# Reading the interface between a minibinder and a YigZ family protein

The surface this binder covers, on a YigZ family protein from Silvimonas, is built from helices, neighboring loops and a little strand. The binder is an 86-residue helical minibinder. Every structure and binding outcome here is a model's prediction, and none is an experimental finding.

Target sequence: MNNPHSSWSDPTPENAQPLKWRFTRATTMPTYTLAAPVHAELEIKKSRFLGSVLPVADRAAALAIIARTRSEHSAAAHVCWALLAGGESGMSDDGEPSGTAGRPMLSVLQHHHLDGVLGLVVRYYGGIRLGAGGLVRAYTDAIASAIKQAQVVLLTAKVTIEIEIPYADEARVRHWLMQSGHLLTAFSHAKLVRLCFITNASDQAIVEENLQNLTQGQVRFVDAAASAR

Starting binder: MESREEKRERAERLFKEALILKKQGDDEKTLEAEDELFEAAQEIMSLDQAIDLMFDLYNMQDEMADLSDDEFFAELDNIDFDSLLN

Folding the sequences together gives this model.
Amino acid sequence: MNNPHSSWSDPTPENAQPLKWRFTRATTMPTYTLAAPVHAELEIKKSRFLGSVLPVADRAAALAIIARTRSEHSAAAHVCWALLAGGESGMSDDGEPSGTAGRPMLSVLQHHHLDGVLGLVVRYYGGIRLGAGGLVRAYTDAIASAIKQAQVVLLTAKVTIEIEIPYADEARVRHWLMQSGHLLTAFSHAKLVRLCFITNASDQAIVEENLQNLTQGQVRFVDAAASAR
Amino acid sequence: MESREEKRERAERLFKEALILKKQGDDEKTLEAEDELFEAAQEIMSLDQAIDLMFDLYNMQDEMADLSDDEFFAELDNIDFDSLLN
Repeated sequence: MNNPHSSWSDPTPENAQPLKWRFTRATTMPTYTLAAPVHAELEIKKSRFLGSVLPVADRAAALAIIARTRSEHSAAAHVCWALLAGGESGMSDDGEPSGTAGRPMLSVLQHHHLDGVLGLVVRYYGGIRLGAGGLVRAYTDAIASAIKQAQVVLLTAKVTIEIEIPYADEARVRHWLMQSGHLLTAFSHAKLVRLCFITNASDQAIVEENLQNLTQGQVRFVDAAASAR
Repeated sequence: MESREEKRERAERLFKEALILKKQGDDEKTLEAEDELFEAAQEIMSLDQAIDLMFDLYNMQDEMADLSDDEFFAELDNIDFDSLLN
């Protein structure tokens, strides 16, 4: 019986046997969000496409903006959207032919390495039909044109690191965390000292190396799922 | 009844036609070619793959916009369409 992943920084013996490939190096590519909402308007075959890309924290914030947009543009034929935020993705064609709006919009956001954003296009029908390929072009261009107006902001991915250290090392480690700008968010005094702090994902390896040095190798890195304590 | 290989050849012709028309600045014919290409692509690949192909087309149209005519047709002849059909 495996303990429920008590393999934080400790390579538990039961995990050592399966040579399953871990995806610990899955994503380290920098991503960007927007400093402020951006907008563009296109006219194609007399239809108007009002494109926007907005910074959003999560799905709930995006859904609120979408609902408000529908209310403000109640005469619009379609309100299509694509979302990348809070570790989630989503999209909607809102009555356009399947795959002609939401998916192209999502592709543009991904191509620009954006995260924490909602792409949104309001369409007023102009009386001349667009074929499905023309719709793909229109929704792509509406979002791409809005992004051309953008000032992007490097989105620094954060990680939460939990450690166990001897009481003898606590003061030195807490001091180093504070001086280095790592945010201590929780602590516990039991058999050992547990500290939980937030730092930039890009700094994790350096932070771990420093903690090893500060504790003369005594620090243990806790996997949240395996820790249970 | 068109074979899969004939469908692929038609998609390749439409892809190259959309590049030429865009280079010429004929926006209306470009939209028509893109519409035909999107339909043709869906006969030989999934919807998601067809959208990715259209995105490849748009990127190539942009990359090739500033080429001279000689450079443009040289690059057109070098396109490996089958590599785009992942």

Each variant is made from and compared with the parent, the best design so far. Substitutions are always in the binder.

## 1. D35N, D48N, Y58R

In binder helix 2, D35 rests on target G131 and hydrogen-bonds to the G133 backbone. In helix 3, D48 forms a salt bridge with target R103, while Y58 lies against target V136, R137 and T140. Is predicted binding preserved?

No, it is greatly reduced. N35 gains backbone hydrogen bonds, but N48 only grazes target R103. R58 pairs with target D141 yet sits near the positive R137. Lost acidic charge and added repulsion may outweigh the new bonds.

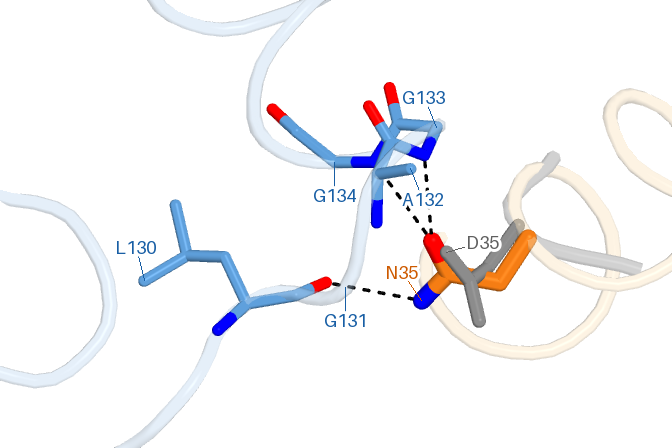
D35N beside target L130 through G134, with the old side chain gray, the new one orange and target residues blue. These views use one predicted model apiece and draw its polar contacts as dashes; the text follows the consensus of the predictions, so the two can differ.

## 2. D35S, D48Y, Y58F

The same binder positions change: D35 at the target's glycines, D48 at its R103, and Y58, which also hydrogen-bonds to its R137 backbone. Is this a predicted upgrade?

No, it is a steep downgrade. S35 hardly reaches the target, Y48 leans on R103 without a salt bridge, and F58 keeps its packing but loses the hydrogen bond. Binder E28 also releases target K45. The combined polar losses probably explain the drop.

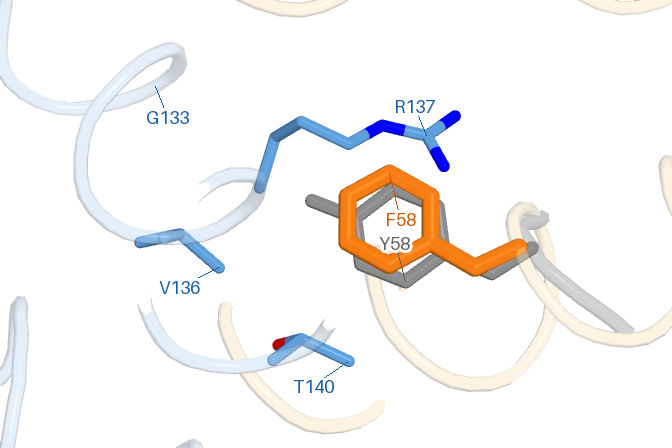
Y58F with target G133, V136, R137 and T140.

## 3. E28Y, I51V

Binder E28, in helix 2, pairs with target K45. I51, in helix 3, touches target G99, R103 and P104. Is the variant predicted to bind more tightly or more loosely?

More loosely. Y28 touches target K45 but cannot balance its charge, and the shorter V51 no longer reaches G99. Either loss could matter.

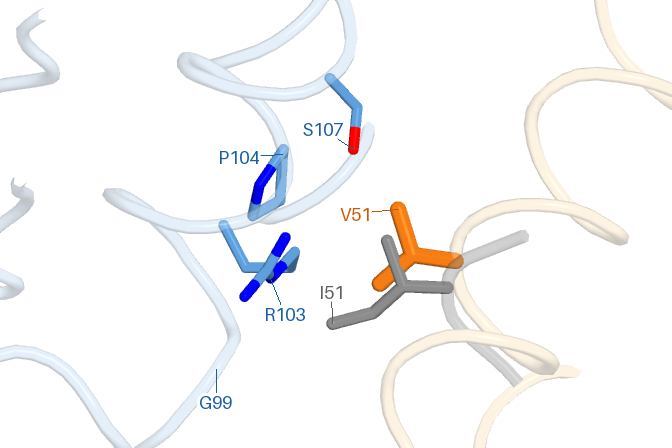
I51V with target G99, R103, P104 and S107.

## 4. E34Q, D48W

Binder E34, in helix 2, forms a salt bridge with target R137, as D48 does with target R103. Would you keep this variant or drop it?

Drop it; predicted binding suffers badly. The model cannot place the binder reliably, so the new contacts are unknown. Removing acids opposite both arginines is a plausible cause.

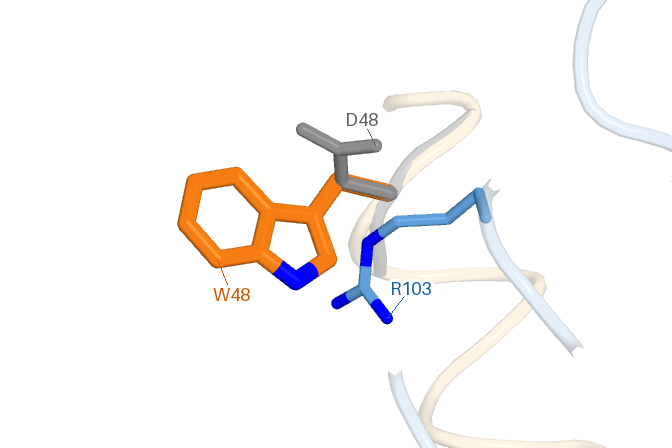
D48W near target R103, laid onto the parent's pose.

## 5. D35L, F38A

Binder D35 bonds to the target backbone, and F38, a turn further along helix 2, covers target A132, G133 and V136. Does the binder become less sticky in the model?

Yes, far less, and no dependable pose emerges. Leucine's side chain cannot hydrogen-bond and alanine covers little surface, so both may weaken the same patch.

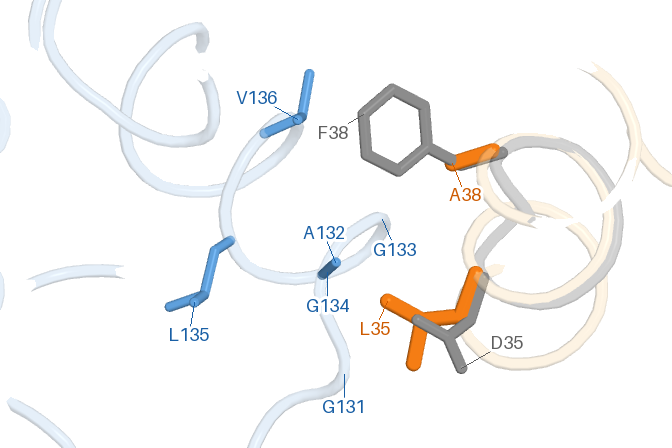
D35L and F38A near target G131 through V136, laid onto the parent's pose.

## 6. E28D, E34D

These helix 2 glutamates pair with target K45 and R137, respectively. How does shortening them change predicted binding?

It boosts binding, and this variant becomes the parent. Both salt bridges survive, and D34 also touches target G133. Binder L31 moves from target R137 to I44 and K45, while binder M54 meets target V136. Shorter acids may let the helix settle closer, though neither is tested alone.

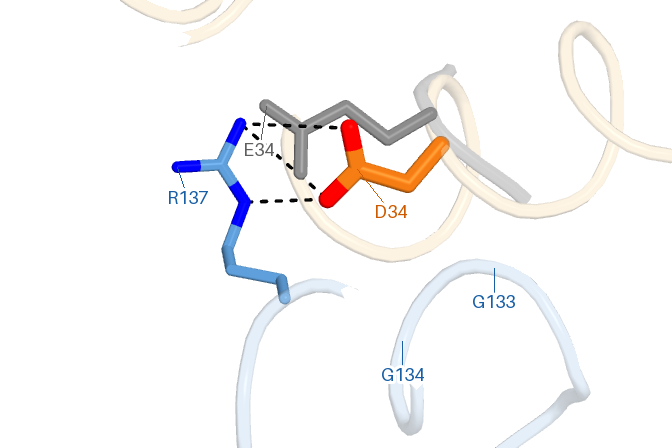
E34D with target G133, G134 and R137.

## 7. D35N, F38E, M54F

Binder D35 now bonds to the backbone of target G133 and G134. F38 covers target A132, G133 and V136, and M54, in helix 3, also touches V136. Does predicted binding hold up?

No, it falls sharply. N35 again adds hydrogen bonds and F54 keeps its contact, but E38 loses target V136. Binder D52's salt bridge to target R103 also disappears. Placing a charge on a nonpolar patch probably contributes.

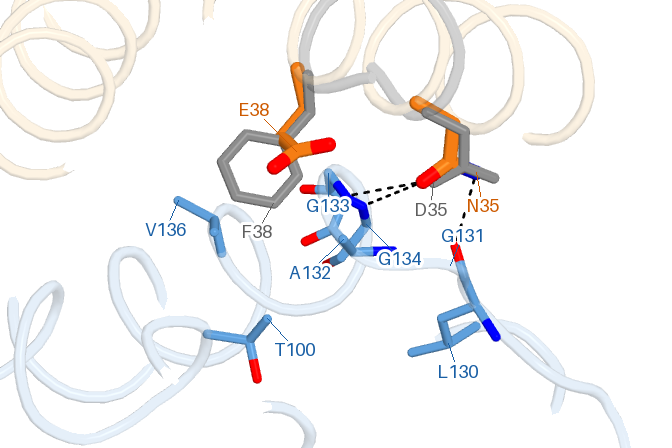
D35N and F38E with target T100, L130 through G134, and V136.

## 8. D28F, L47V, F55K

Binder D28 pairs with target K45. In helix 3, L47 skims target S98 and G99, while F55 lies against target V108, H111 and T140. Does the model see an upgrade?

No, a major downgrade, with the binder's placement uncertain. F28 cannot form a salt bridge, and K55 would bring charge where a nonpolar ring sat. Either could be costly.

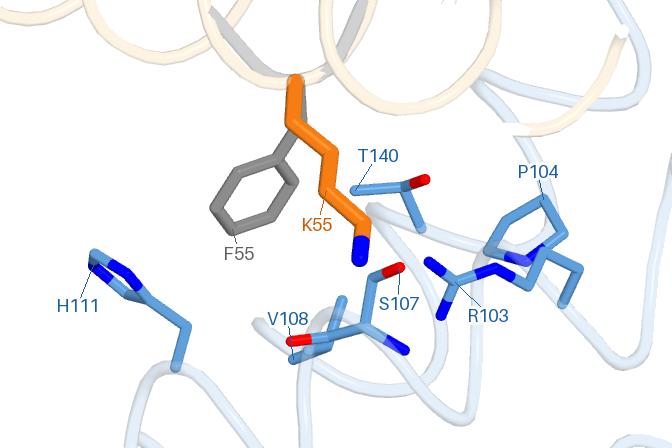
F55K near target P104, V108, H111 and T140, laid onto the parent's pose.

## 9. D28N, D35P

Both helix 2 acids face the target, D28 at its K45 and D35 at its glycine backbone. Is predicted binding tighter or looser?

Much looser, with no trustworthy pose. Both charges are gone, and proline may also distort the binder's helix.

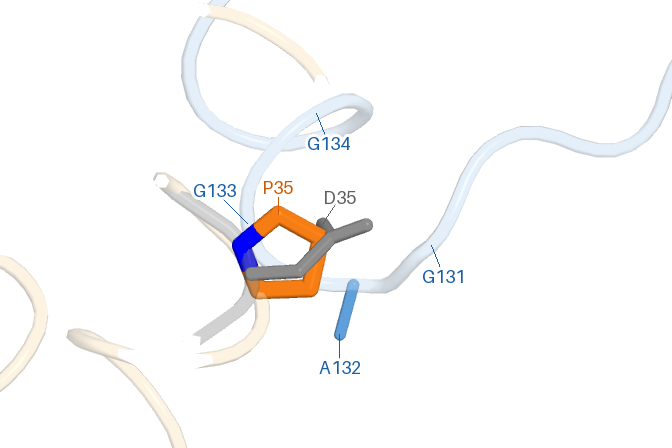
D35P near target G131 through G134, laid onto the parent's pose.

## 10. L47T, Y58W

Binder L47 brushes target S98 and G99. Y58 lies on target V136, R137 and T140 and bonds to the R137 backbone. Is this variant one to keep?

Drop it; modelled binding suffers heavily. T47 makes no lasting contact, and W58 keeps the packing without the hydrogen bond. Binder D52 loses target R103 and binder M54 loses target V136, suggesting that the larger ring may unseat helix 3.

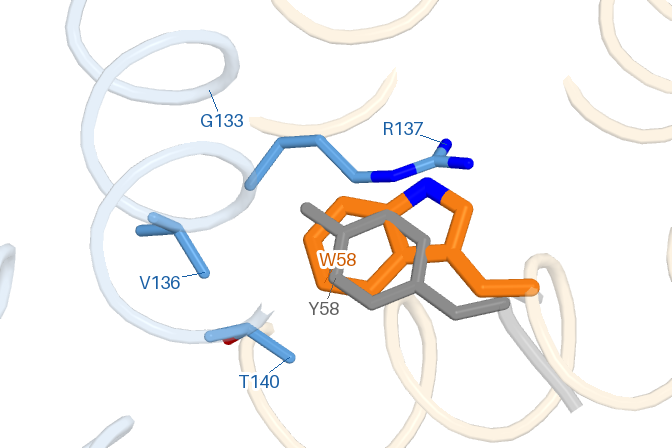
Y58W with target G133, V136, R137 and T140.

## 11. L31I, F55M, Q61M

Binder L31, in helix 2, nestles against target I44, K45 and L130. In helix 3, F55 covers target V108, H111 and T140, and Q61 hydrogen-bonds to target R137. Is the binder expected to lose stickiness?

Yes, a great deal. I31 trades target K45 and L130 for G134 and R137, M55 trades V108 and H111 for S107, and M61 touches R137 without bonding. Altered fit and the lost hydrogen bond may share the blame.

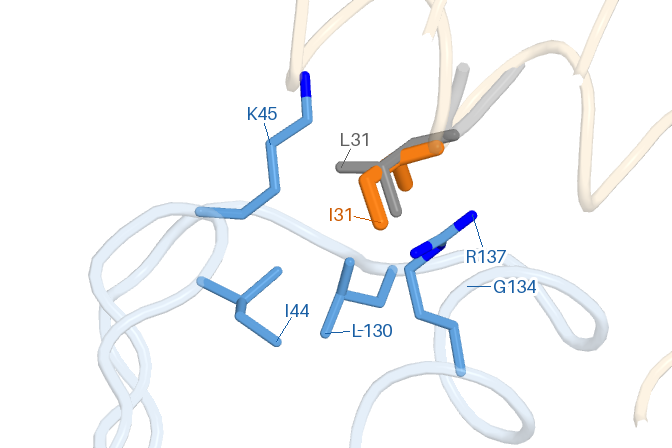
L31I with target I44, K45, L130, G134 and R137.

## 12. D35Y, Y58F

Binder D35 bonds to the backbone of target G133 and G134, and Y58 to that of target R137. What happens to predicted binding?

It erodes severely, and the model finds no convincing placement. Tyrosine may be too bulky for the glycine site, while F58 lacks the bonding hydroxyl.

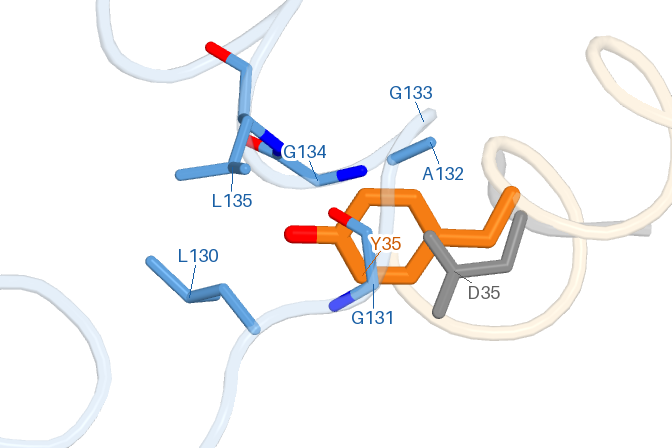
D35Y near target L130 through L135, laid onto the parent's pose.

## 13. I51V, F55L

In helix 3, I51 touches target G99, R103 and P104, and F55 touches target V108, H111 and T140. Is binding preserved in the model?

Yes, essentially, and the parent stays. V51 loses target G99, L55 touches target S107 and T140, and binder D48 gains packing against target R103. This face seems to tolerate some smaller nonpolar residues, which hints that E28Y was the costlier substitution in variant 3.

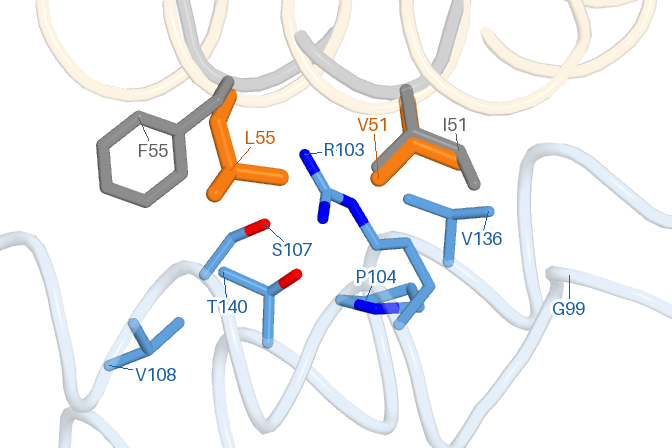
F55L and I51V with target G99, R103, P104, S107, V108 and T140.

## 14. D34S, D52N

Binder D34, in helix 2, pairs with target R137, and D52, in helix 3, with target R103. Is the variant an upgrade for predicted binding?

No, it is a large downgrade with no reliable pose. As in variant 4, acids opposite both arginines become neutral, suggesting that polarity alone cannot replace their charge.

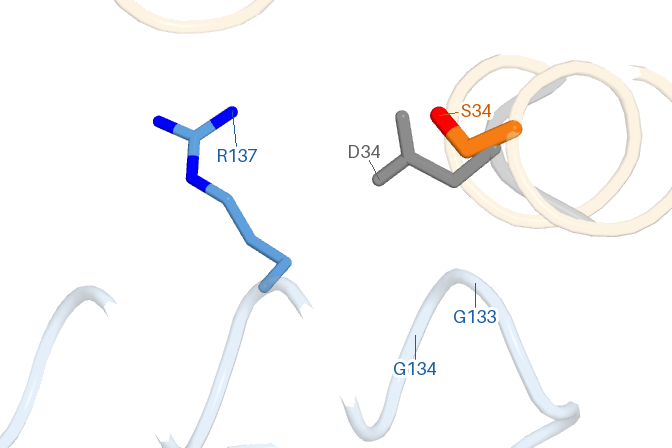
D34S near target G133, G134 and R137, laid onto the parent's pose.

## 15. D48F, N59L, M60Q

Along helix 3, D48 pairs with target R103, N59 grazes target H111, and M60 has no lasting target contact. Does the model predict a tighter or a looser binder?

Tighter, and this variant becomes the parent. F48 reaches target M91, L59 rests on target H111, and Q60 stays out of contact. Binder L47 settles on target S98, and binder Y58 moves its hydrogen bond to target D141.

New nonpolar contact probably repays the lost salt bridge, especially as binder D52 still pairs with target R103. The shares of the three substitutions are unknown, and these contacts do not settle why the variants with Y48 or W48 fared so differently.

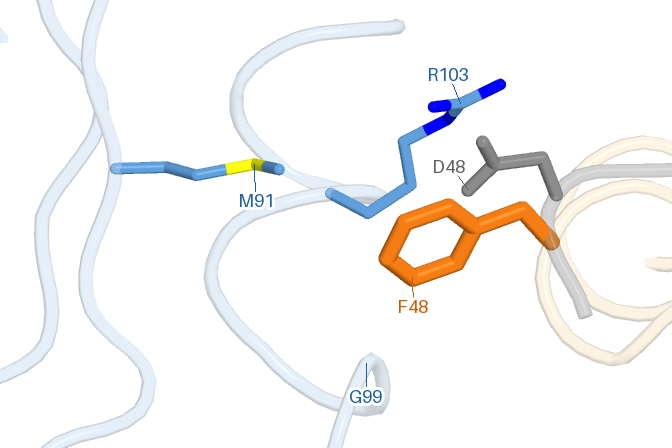
D48F with target M91, G99 and R103.

## 16. D35N, M54N

Binder D35 bonds to the backbone of target G133 and G134, and M54 touches target V136. Would you keep the variant?

Drop it; predicted binding suffers greatly and the pose is unresolved. N54 offers a polar group to a valine. Every N35 variant has fallen, suggesting that aspartate's charge matters, though other substitutions always accompany it.

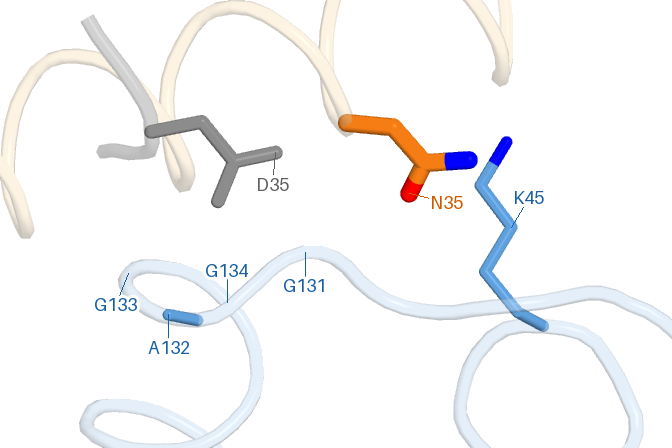
D35N near target K45 and G131 through G134, laid onto the parent's pose.

## 17. L47R, F55I, L59M

In helix 3, L47 touches target S98, F55 spans target S107, V108, H111 and T140, and L59 touches target H111. Does the modelled binder become less sticky?

Yes, much less. R47 bonds to the target S98 backbone and M59 adds V108, but I55 shifts toward R103 and P104. Binder I51 loses those residues, and binder Y58 loses its bond to target D141. Since the L55 variant was tolerated, shape may matter here more than size.

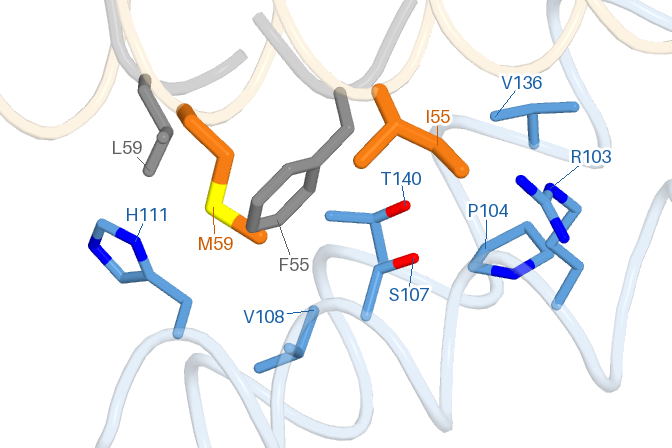
F55I and L59M with target R103, P104, S107, V108, H111 and T140.

## 18. D34E, D35Y

Binder D34 touches target G133 and pairs with R137, while D35 bonds to the target's glycine backbone. Briefly, how does predicted binding change?

It erodes sharply. E34 keeps the salt bridge, but Y35 rests on target G131 without hydrogen bonds, and binder L31 loses target I44 and L130. Because the starting design accommodates E34, the bulky tyrosine is the likelier cause.

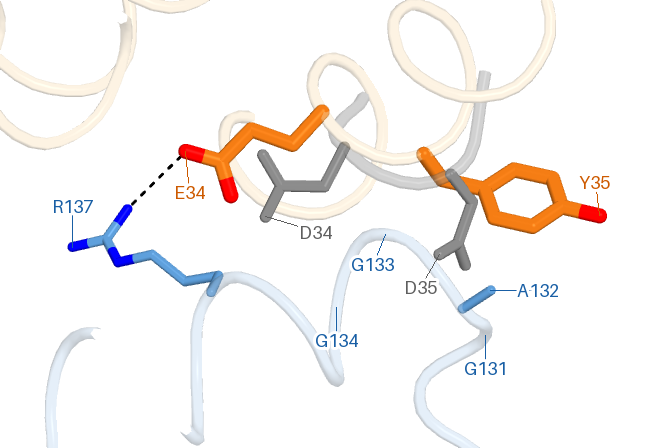
D35Y and D34E with target G131 through G134 and R137.

## What this target wants

The best design is variant 15, carrying E28D, E34D, D48F, N59L and M60Q. It is predicted to bind better than the start, and its modelled interface is confident.

Final binder: MESREEKRERAERLFKEALILKKQGDDDKTLEADDELFEAAQEIMSLFQAIDLMFDLYLQQDEMADLSDDEFFAELDNIDFDSLLN

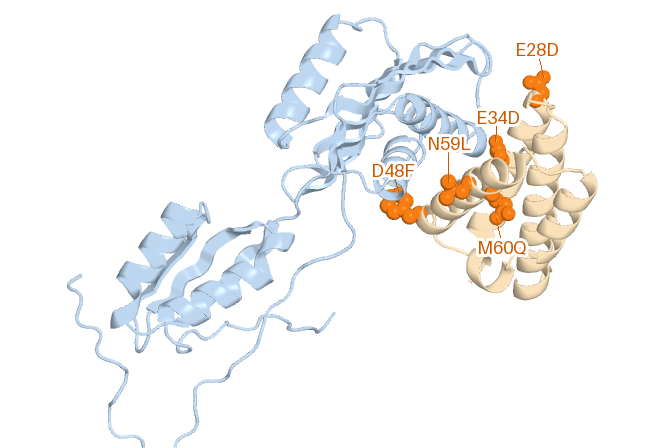
The final complex, target pale blue and binder pale orange, with side chains that differ from the start as orange spheres.

On helix 2, the predictions favor short acids: D28 facing target K45, D34 facing target R137, and D35 at the backbone of target G133 and G134. Those glycines lie near the start of a helix, where exposed backbone NH groups typically suit a carboxylate. Binder L31 and F38 supply nonpolar cover alongside.

On helix 3, they favor nonpolar side chains: F48 at target M91, I51 at P104, M54 at V136, F55 at V108 and T140, and L59 at H111, with V51 and L55 tolerated together. Polar support comes from D52 at target R103, Y58's hydroxyl at D141, and Q61 at R137.

Because substitutions always come in groups, the cautions are inferences. The predictions disfavor replacing binder D35 or Y58, neutralizing positions 28, 34 or 52, and putting charged or polar residues at 38, 54 or 55.